A tyrosine lies on the strands of this site, grouped with leucines and acidic side chains. It belongs to the target, a TIGR04076 family protein from Sporocytophaga, and the binder is a nanobody. All structures and binding outcomes here are computed predictions, not measurements.

Target sequence: METTQTYLKEIFATDQGAVYQCDKEGNFLLDFAGQTSAFKFPCFFALRKRINQIDLAKMISNPDTSSDIEIICPCGSNRVFVLNTMEIIQLKDLLNGAKVMMELNSILFERLYRVAV

Starting nanobody: QVQLVESGGGLVQAGDSLRLSCAASGRTGGIYAIAWFRQAPGKEREFVAAIFLNVDGAYYADSVRGRFTISKDNAKNTVNLRMNSLKSEDTAIYYCAARAPGTGGRGWKPESMAYWGQGTQVTVSS

A model of the two together, with the target as the first chain:
């Protein structure tokens, strides 16, 4: 059965991935490292917070090679992220940039929507 | 190994509609998105539209938004591009391409695609 897909709006992209906003249900689509994941708004920002909390300096200085990998199980998704230090940096950049773009778009919408009377 | 075969190209008049199909075969479990690109004579290959296979989402180039619709048929393992309100500027060879893990990158660029079809000609006369 042929199905039409939800229209995606690109929020932010880097050389390693992209974040899209879906028209349907206010979901975000994360395309990163050749895989895609859908997130509701709170779980997307929880993932961003978790990625930003990773102590990369401690990971790099640890002699145990098993600590070169970080495993993240985000809420609202059955996908597990298994990330090396480079992927953590890349994902941090992508998610932080997307948050900035969402904030800028929200500010612009508020200014355009409100009429000075 | 993934093989992509396009079909549905042809000669049409401006304003007409045309439907392209992309059939995927082989080890398709590794691909996660299918995109259409096009190449007009003397120009570089440009992105037209893309669809994600494992989630609900489609993305379009600005030049075709509102006129073209990309869709998938999981039972037939095909991706379709319905092109409405065709213009002479839409004349090109249309290519189906697949994105796989390890080939991802920024945006929808030819170099971020792992597999390509051989193309189908679409000609729009005015």
């Amino acid at each position: 059965m042929e199905t039409t897909q939800t229209y995606l709006k690109e929020i932010f992209a880097t050389d390693q991935g992209a974040v899209y906003q879906c028209d349907k249900e206010g979901n975000f689509l994360l395309d990163f490292a050749g895989q895609t994941s859908a997130f509701k708004f709170p779980c997307f920002f929880a993932l961003r917070k978790r990625i930003n909390q990773i102590d990369l300096a401690k990971m790099i200085s640890n002699p145990d090679t098993s600590s070169d990998i970080e495993i993240i199980c985000p809420c609202g998704s059955n996908r597990v992220f298994v990330l090396n230090t480079m992927e953590i940096i890349q994902l941090k950049d992508l998610l932080n940039g997307a948050k900035v773009m969402m904030e800028l778009n929200s500010i612009l919408f508020e200014r355009l929507y409100r009429v000075a009377v | 190994q993934v093989q992509l075969v396009e079909s549905g190209g042809g000669l049409v008049q401006a304003g007409d509609s045309l439907r392209l199909s992309c059939a995927a075969s082989g080890r398709t479990g590794g691909i996660y998105a299918i995109a259409w690109f096009r190449q007009a004579p003397g120009k570089e290959r440009e992105f037209v539209a893309a669809i994600f296979l494992n989630v609900d989402g489609a993305y379009y180039a600005d030049s075709v938004r509102g006129r073209f619709t990309i869709s998938k048929d999981n039972a037939k393992n095909t991706v379709n591009l319905r092109m409405n309100s065709l213009k002479s500027e839409d004349t090109a060879i249309y290519y189906c391409a697949a994105r796989a893990p390890g080939t991802g990158g920024r945006g929808w660029k030819p170099e971020s695609m792992a597999y390509w079809g051989q193309g189908t000609q679409v000609t729009v006369s005015s």

Numbering runs sequentially along each chain, not by an antibody scheme. Every swap is in the nanobody's binding loops, CDR1 to CDR3, and target residues are marked as such. Each variant is made from and compared with the current lead, initially the starting design.

## Variant 1

What happens with Tyr32→Phe, Ile51→Thr, Phe52→Ile and Gly105→Ser? They are predicted to impair binding severely, leaving no reliable pose. In CDR1, Tyr32 hydrogen-bonds to target Asp31, which phenylalanine cannot do. In CDR2, Phe52 rests against target Leu8, Tyr20, Leu29, Asp31 and Thr36, a patch isoleucine may cover poorly. No single swap can be blamed.

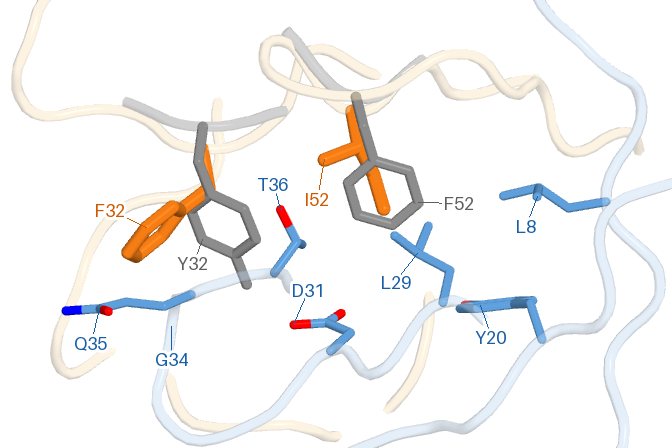
Tyr32→Phe and Phe52→Ile overlaid on the earlier pose near target Tyr20 and Asp31, with old side chains gray, new ones orange and target residues blue. The close-ups each come from a single predicted structure, whose polar contacts are dashed; only those that persist from model to model count as bonds in the text.

## Variant 2

How do Tyr59→Phe and Gly107→Lys fare? Predicted binding is greatly impaired. Tyr59 in CDR2 lies against target Leu8, Glu10 and Tyr20, while Gly107 in CDR3 has no lasting contact. Without a dependable pose, the contacts cannot say whether the lost hydroxyl or the added lysine matters.

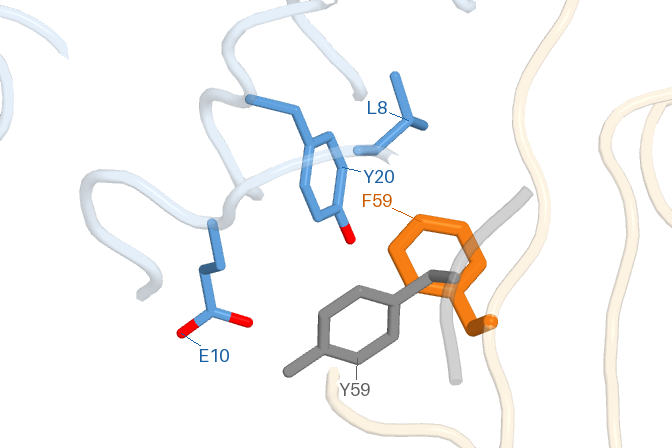
Tyr59→Phe beside target Leu8, Glu10 and Tyr20.

## Variant 3

What about Thr103→Ser and Gly105→Pro, both in CDR3? Predicted binding is essentially unchanged, so neither is kept. Proline settles against target Gln16 and Gly17, whereas glycine only grazes the surface. Position 103 stays clear, and framework Ser71 loses its packing against target Glu2.

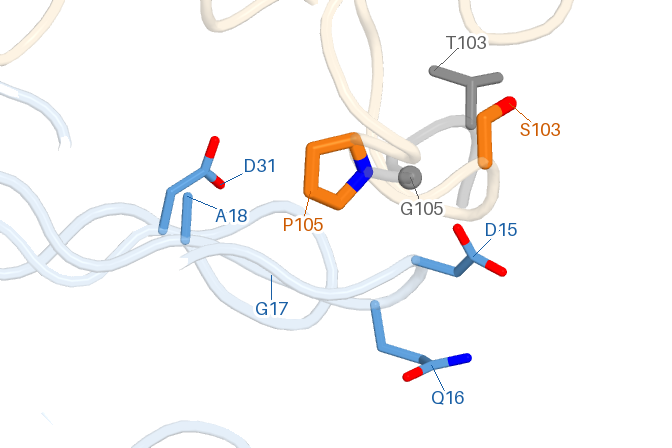
Gly105→Pro and Thr103→Ser with target Asp15, Gln16 and Gly17.

## Variant 4

What follows from Asp56→Pro and Gly57→Val in CDR2? The pair is predicted to impair binding heavily, and placement becomes uncertain. Asp56 hydrogen-bonds to target Thr6, and the Gly57 backbone to target Gln5. Both replacements restrict the backbone, which may pull it out of line.

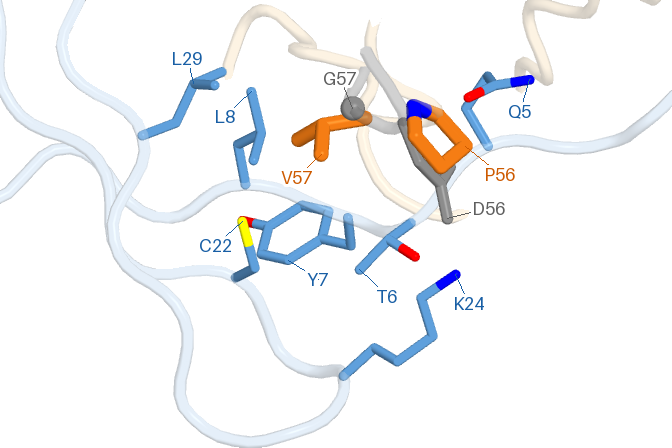
Asp56→Pro and Gly57→Val overlaid on the earlier pose near target Gln5 and Thr6.

## Variant 5

How does the site take Asp56→Glu and Tyr59→Trp? Modelled binding is sharply impaired, with no settled pose. Glutamate may overreach the hydrogen bonds to target Thr6, and tryptophan may crowd target Leu8, Glu10 and Tyr20.

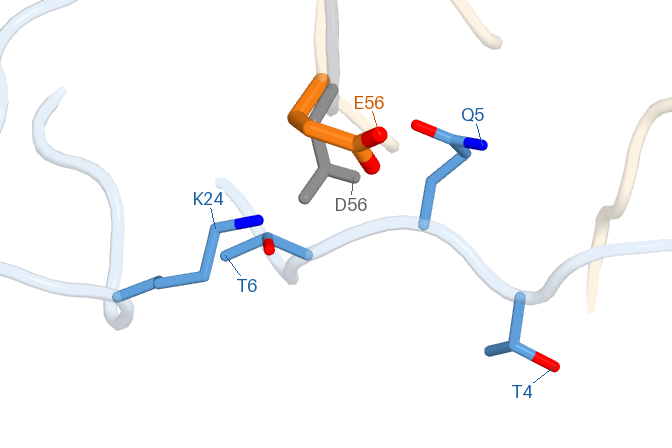
Asp56→Glu overlaid on the earlier pose near target Gln5 and Thr6.

## Variant 6

What do Phe52→Trp and Arg106→Leu do? They are predicted to impair binding greatly, and no trustworthy complex emerges. Tryptophan may be too bulky for the patch around target Tyr20. In CDR3, leucine shortens the side chain lying along target Ala13 and Thr14 and removes its charge.

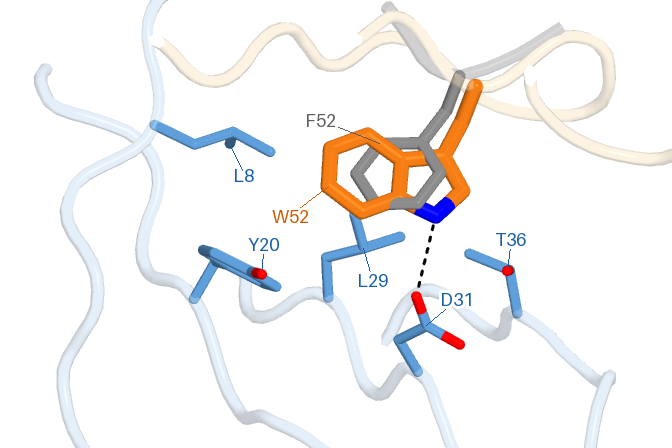
Phe52→Trp among target Leu8, Tyr20 and Leu29.

## Variant 7

And Phe52→Gln with Val55→Tyr? Computed binding is severely impaired, and the pose is unresolved. Both original residues meet target Leu29. A polar amide and a much larger ring plausibly spoil that hydrophobic fit.

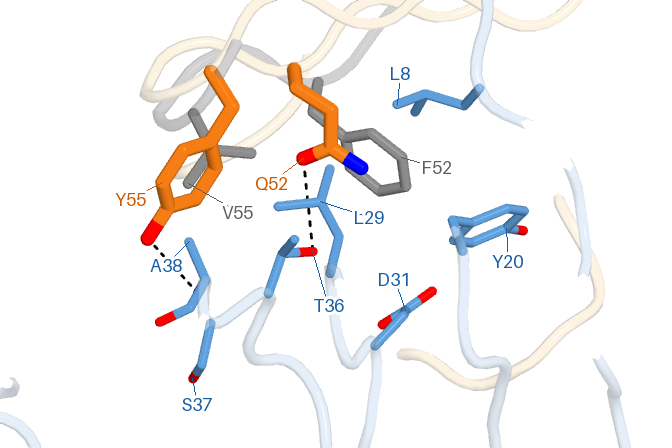
Phe52→Gln and Val55→Tyr near target Tyr20, Leu29 and Thr36.

## Variant 8

What comes of Asp56→Thr and Pro101→His? Together they are predicted to impair binding strongly, with no reliable placement. Threonine removes the carboxylate beside target Thr6, while histidine replaces a rigid CDR3 residue resting on target Gly34. Their effects cannot be separated here.

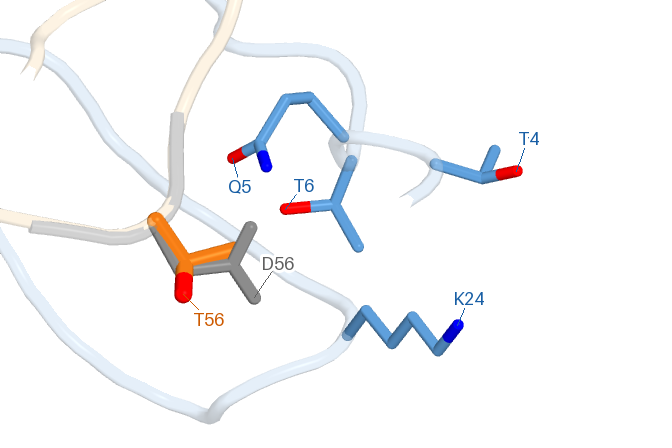
Asp56→Thr near target Gln5, Thr6 and Lys24.

## Variant 9

What is the effect of Tyr32→Asp and Phe52→Ser? Predicted binding is heavily impaired, and the pose is uncertain. Both rings that touch target Thr36 disappear. Serine probably leaves the hydrophobic patch uncovered, and aspartate may repel target Asp31.

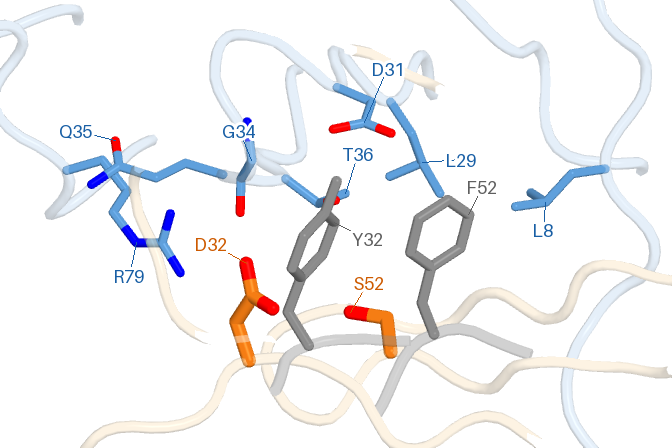
Tyr32→Asp and Phe52→Ser near target Leu29, Asp31 and Thr36.

## Variant 10

How do Asp56→Thr, Pro101→Lys, Thr103→Ser and Gly105→Pro behave together? They are predicted to improve binding, and this variant becomes the current lead. The contacts do not explain why: Thr56 gives up the hydrogen bonds to target Thr6, Lys101 and Pro105 merely brush the target, and Ser103 stays clear. Evidently Thr56, shared with variant 8, is acceptable in this company.

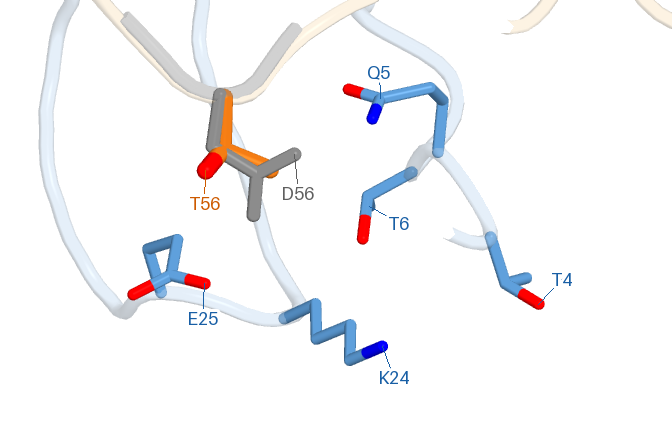
Asp56→Thr near target Gln5, Thr6 and Glu25.

## Variant 11

What do Tyr59→Phe and Gly104→Pro bring? They are predicted to impair binding. Pro104 gains contact with target Asp15, but ring 59 trades target Glu10 for Leu8. Hydrogen bonds from Gly57 to target Gln5 and from Trp108 to target Tyr20 vanish, as does Phe52's contact with target Asp31. These losses may outweigh the new packing.

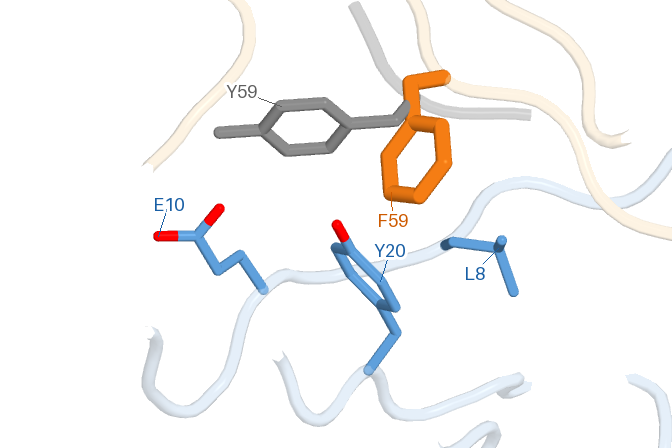
Tyr59→Phe with target Leu8, Glu10 and Tyr20.

## Variant 12

How do Tyr59→Phe and Gly107→Lys fare on this lead? Modelled binding is again greatly impaired, without a dependable pose. Tyr59 lies against target Glu10 and Tyr20, so its hydroxyl may suit that partly polar spot, but the lysine could also be responsible.

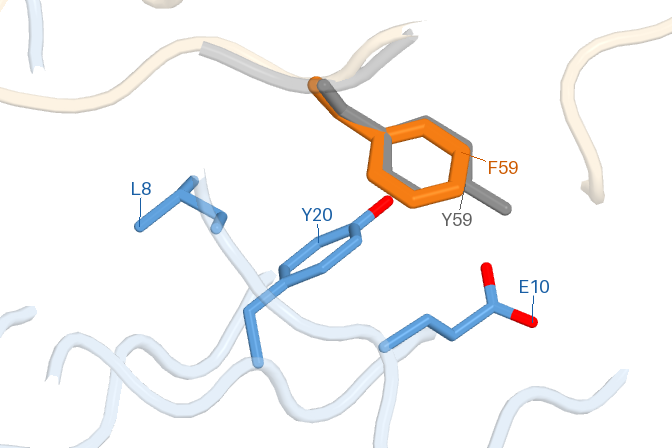
Tyr59→Phe near target Leu8, Glu10 and Tyr20.

## Variant 13

What happens with Gly104→Pro and Ser112→Gly in CDR3? Predicted binding improves, and both swaps join the current lead. Pro104 only skims target Asp15 and Gln16, and position 112 remains out of contact, but Pro105 now rests against target Asp31. A change in loop shape is a plausible cause, though neither swap is tested alone.

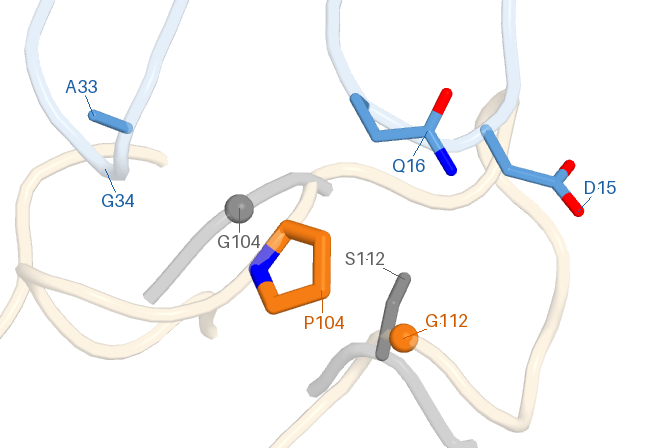
Gly104→Pro and Ser112→Gly with target Asp15 and Gln16.

## Variant 14

What about Ile31→Thr, Ala33→Asn, Thr56→Asp and Lys101→Ala? The set is predicted to impair binding severely. Asp56 regains a hydrogen bond to target Thr6 but sits near the like charge of target Glu25. Tyr32 loses its contacts with target Asp31 and Thr36, perhaps because both its neighbours change, and Ala101 falls short of target Gly34.

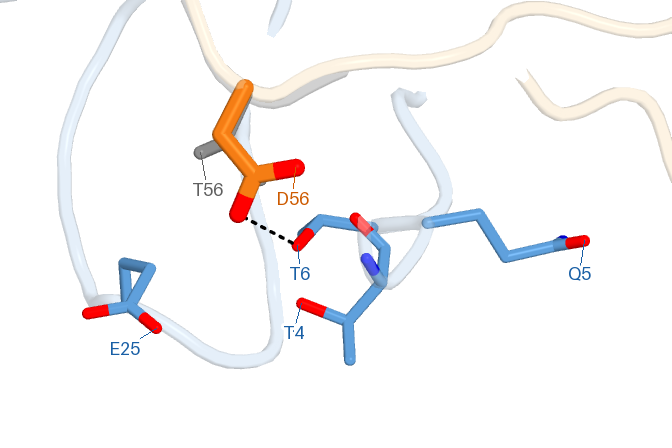
Thr56→Asp near target Thr6 and Glu25.

## Variant 15

What do Tyr59→Phe and Gly107→Lys do with Pro104 and Gly112 in place? Predicted binding stays about level, and the current lead stands. Phe59 keeps the packing on target Glu10 and Tyr20, while Lys107 lies along target Ala13 and Thr14, where glycine makes scant contact. The contrast with variant 12 suggests that the surrounding CDR3 decides whether this pair is tolerated.

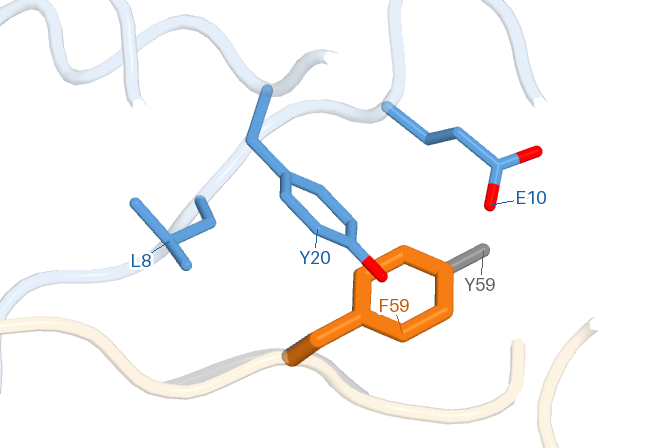
Tyr59→Phe alongside target Glu10 and Tyr20.

## Variant 16

What results from Phe52→Tyr, Gly57→Gln, Arg99→Asn and Pro104→Lys? Computed binding is sharply impaired, and no pose is convincing. Asparagine cannot replace the salt bridge from Arg99 to target Asp31, and tyrosine brings a hydroxyl into a largely hydrophobic patch. The other swaps may also reshape their loops.

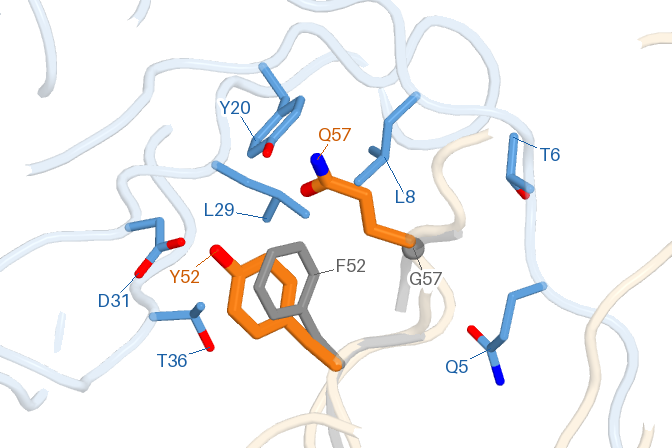
Phe52→Tyr and Gly57→Gln overlaid on the earlier pose near target Thr6, Tyr20 and Asp31.

## Variant 17

How does Asn54→Asp pair with Gly107→Lys? The two are predicted to improve binding and are carried into the current lead. Lys107 again lies against target Ala13 and Thr14, and its charge may suit nearby target Asp15. Position 54 in CDR2 has no lasting contact before or after. Unlike variant 15, this one retains Tyr59, but Asp54 may also contribute.

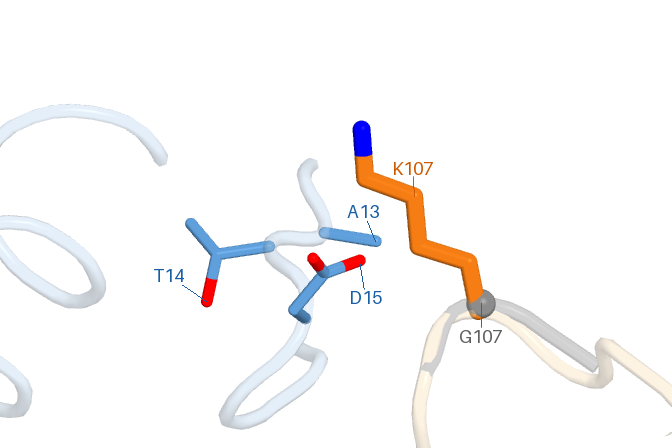
Gly107→Lys beside target Ala13, Thr14 and Asp15.

## Variant 18

What do Arg106→Leu and Lys107→Pro change? They are predicted to impair binding greatly. The backbone hydrogen bond from position 106 to target Asp15 survives, and both new side chains touch that aspartate. However, position 107 leaves target Ala13 and Thr14, and Pro105 leaves target Asp31. Losing positive charge beside an acidic residue probably adds to the cost.

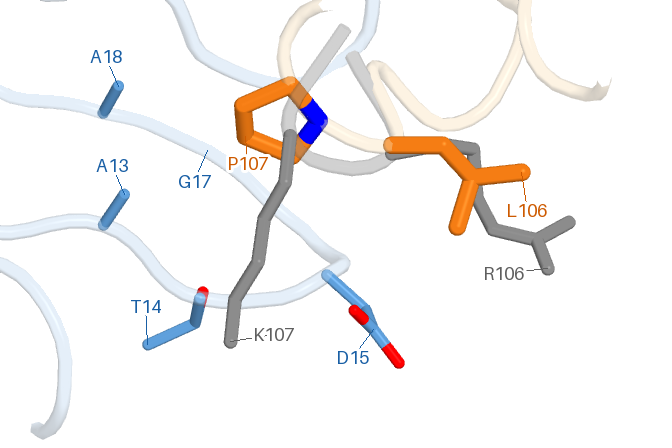
Arg106→Leu and Lys107→Pro near target Ala13, Thr14 and Asp15.

## What this target wants

Variant 17 is the best design overall, predicted to bind far better than the start. It carries Asn54→Asp, Asp56→Thr, Pro101→Lys, Thr103→Ser, Gly104→Pro, Gly105→Pro, Gly107→Lys and Ser112→Gly.

Final nanobody: QVQLVESGGGLVQAGDSLRLSCAASGRTGGIYAIAWFRQAPGKEREFVAAIFLDVTGAYYADSVRGRFTISKDNAKNTVNLRMNSLKSEDTAIYYCAARAKGSPPRKWKPEGMAYWGQGTQVTVSS

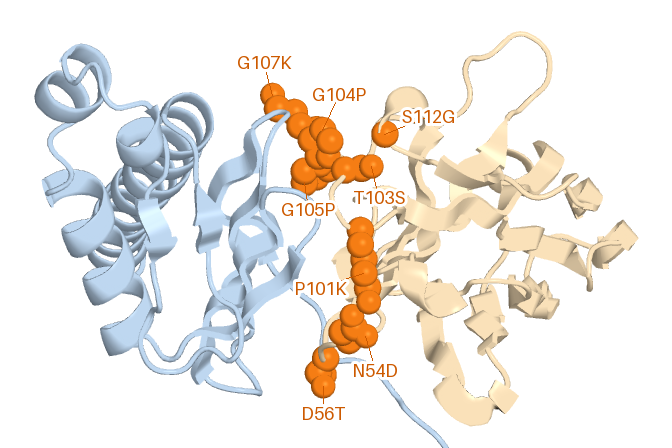
The final complex, with the target pale blue, the binder pale orange and side chains that differ from the start as orange spheres.

The predictions favor an aromatic core on the target's strands. Phe52 covers target Leu8, Tyr20 and Leu29, while Tyr32, Tyr59 and Trp108 hydrogen-bond to target Asp31, Glu10 and Tyr20, respectively. Arg99 supplies a positive partner for target Asp31. Backbone hydrogen bonds secure the edges, joining Gly57 and Ala58 to target Gln5, Thr6 and Leu8, Gly102 and Ser103 to target Gly34, and Arg106 to target Asp15.

Around that core, they favor prolines at 104 and 105, long positive side chains at 106 and 107, and neutral threonine at 56. They disfavor variants that replace Phe52, disturb Tyr32 or Arg99, add bulk at 57 or 59, or strip the charge from 106 and 107. Every swap here comes with others, so these preferences describe combinations and may shift when the surrounding loop changes.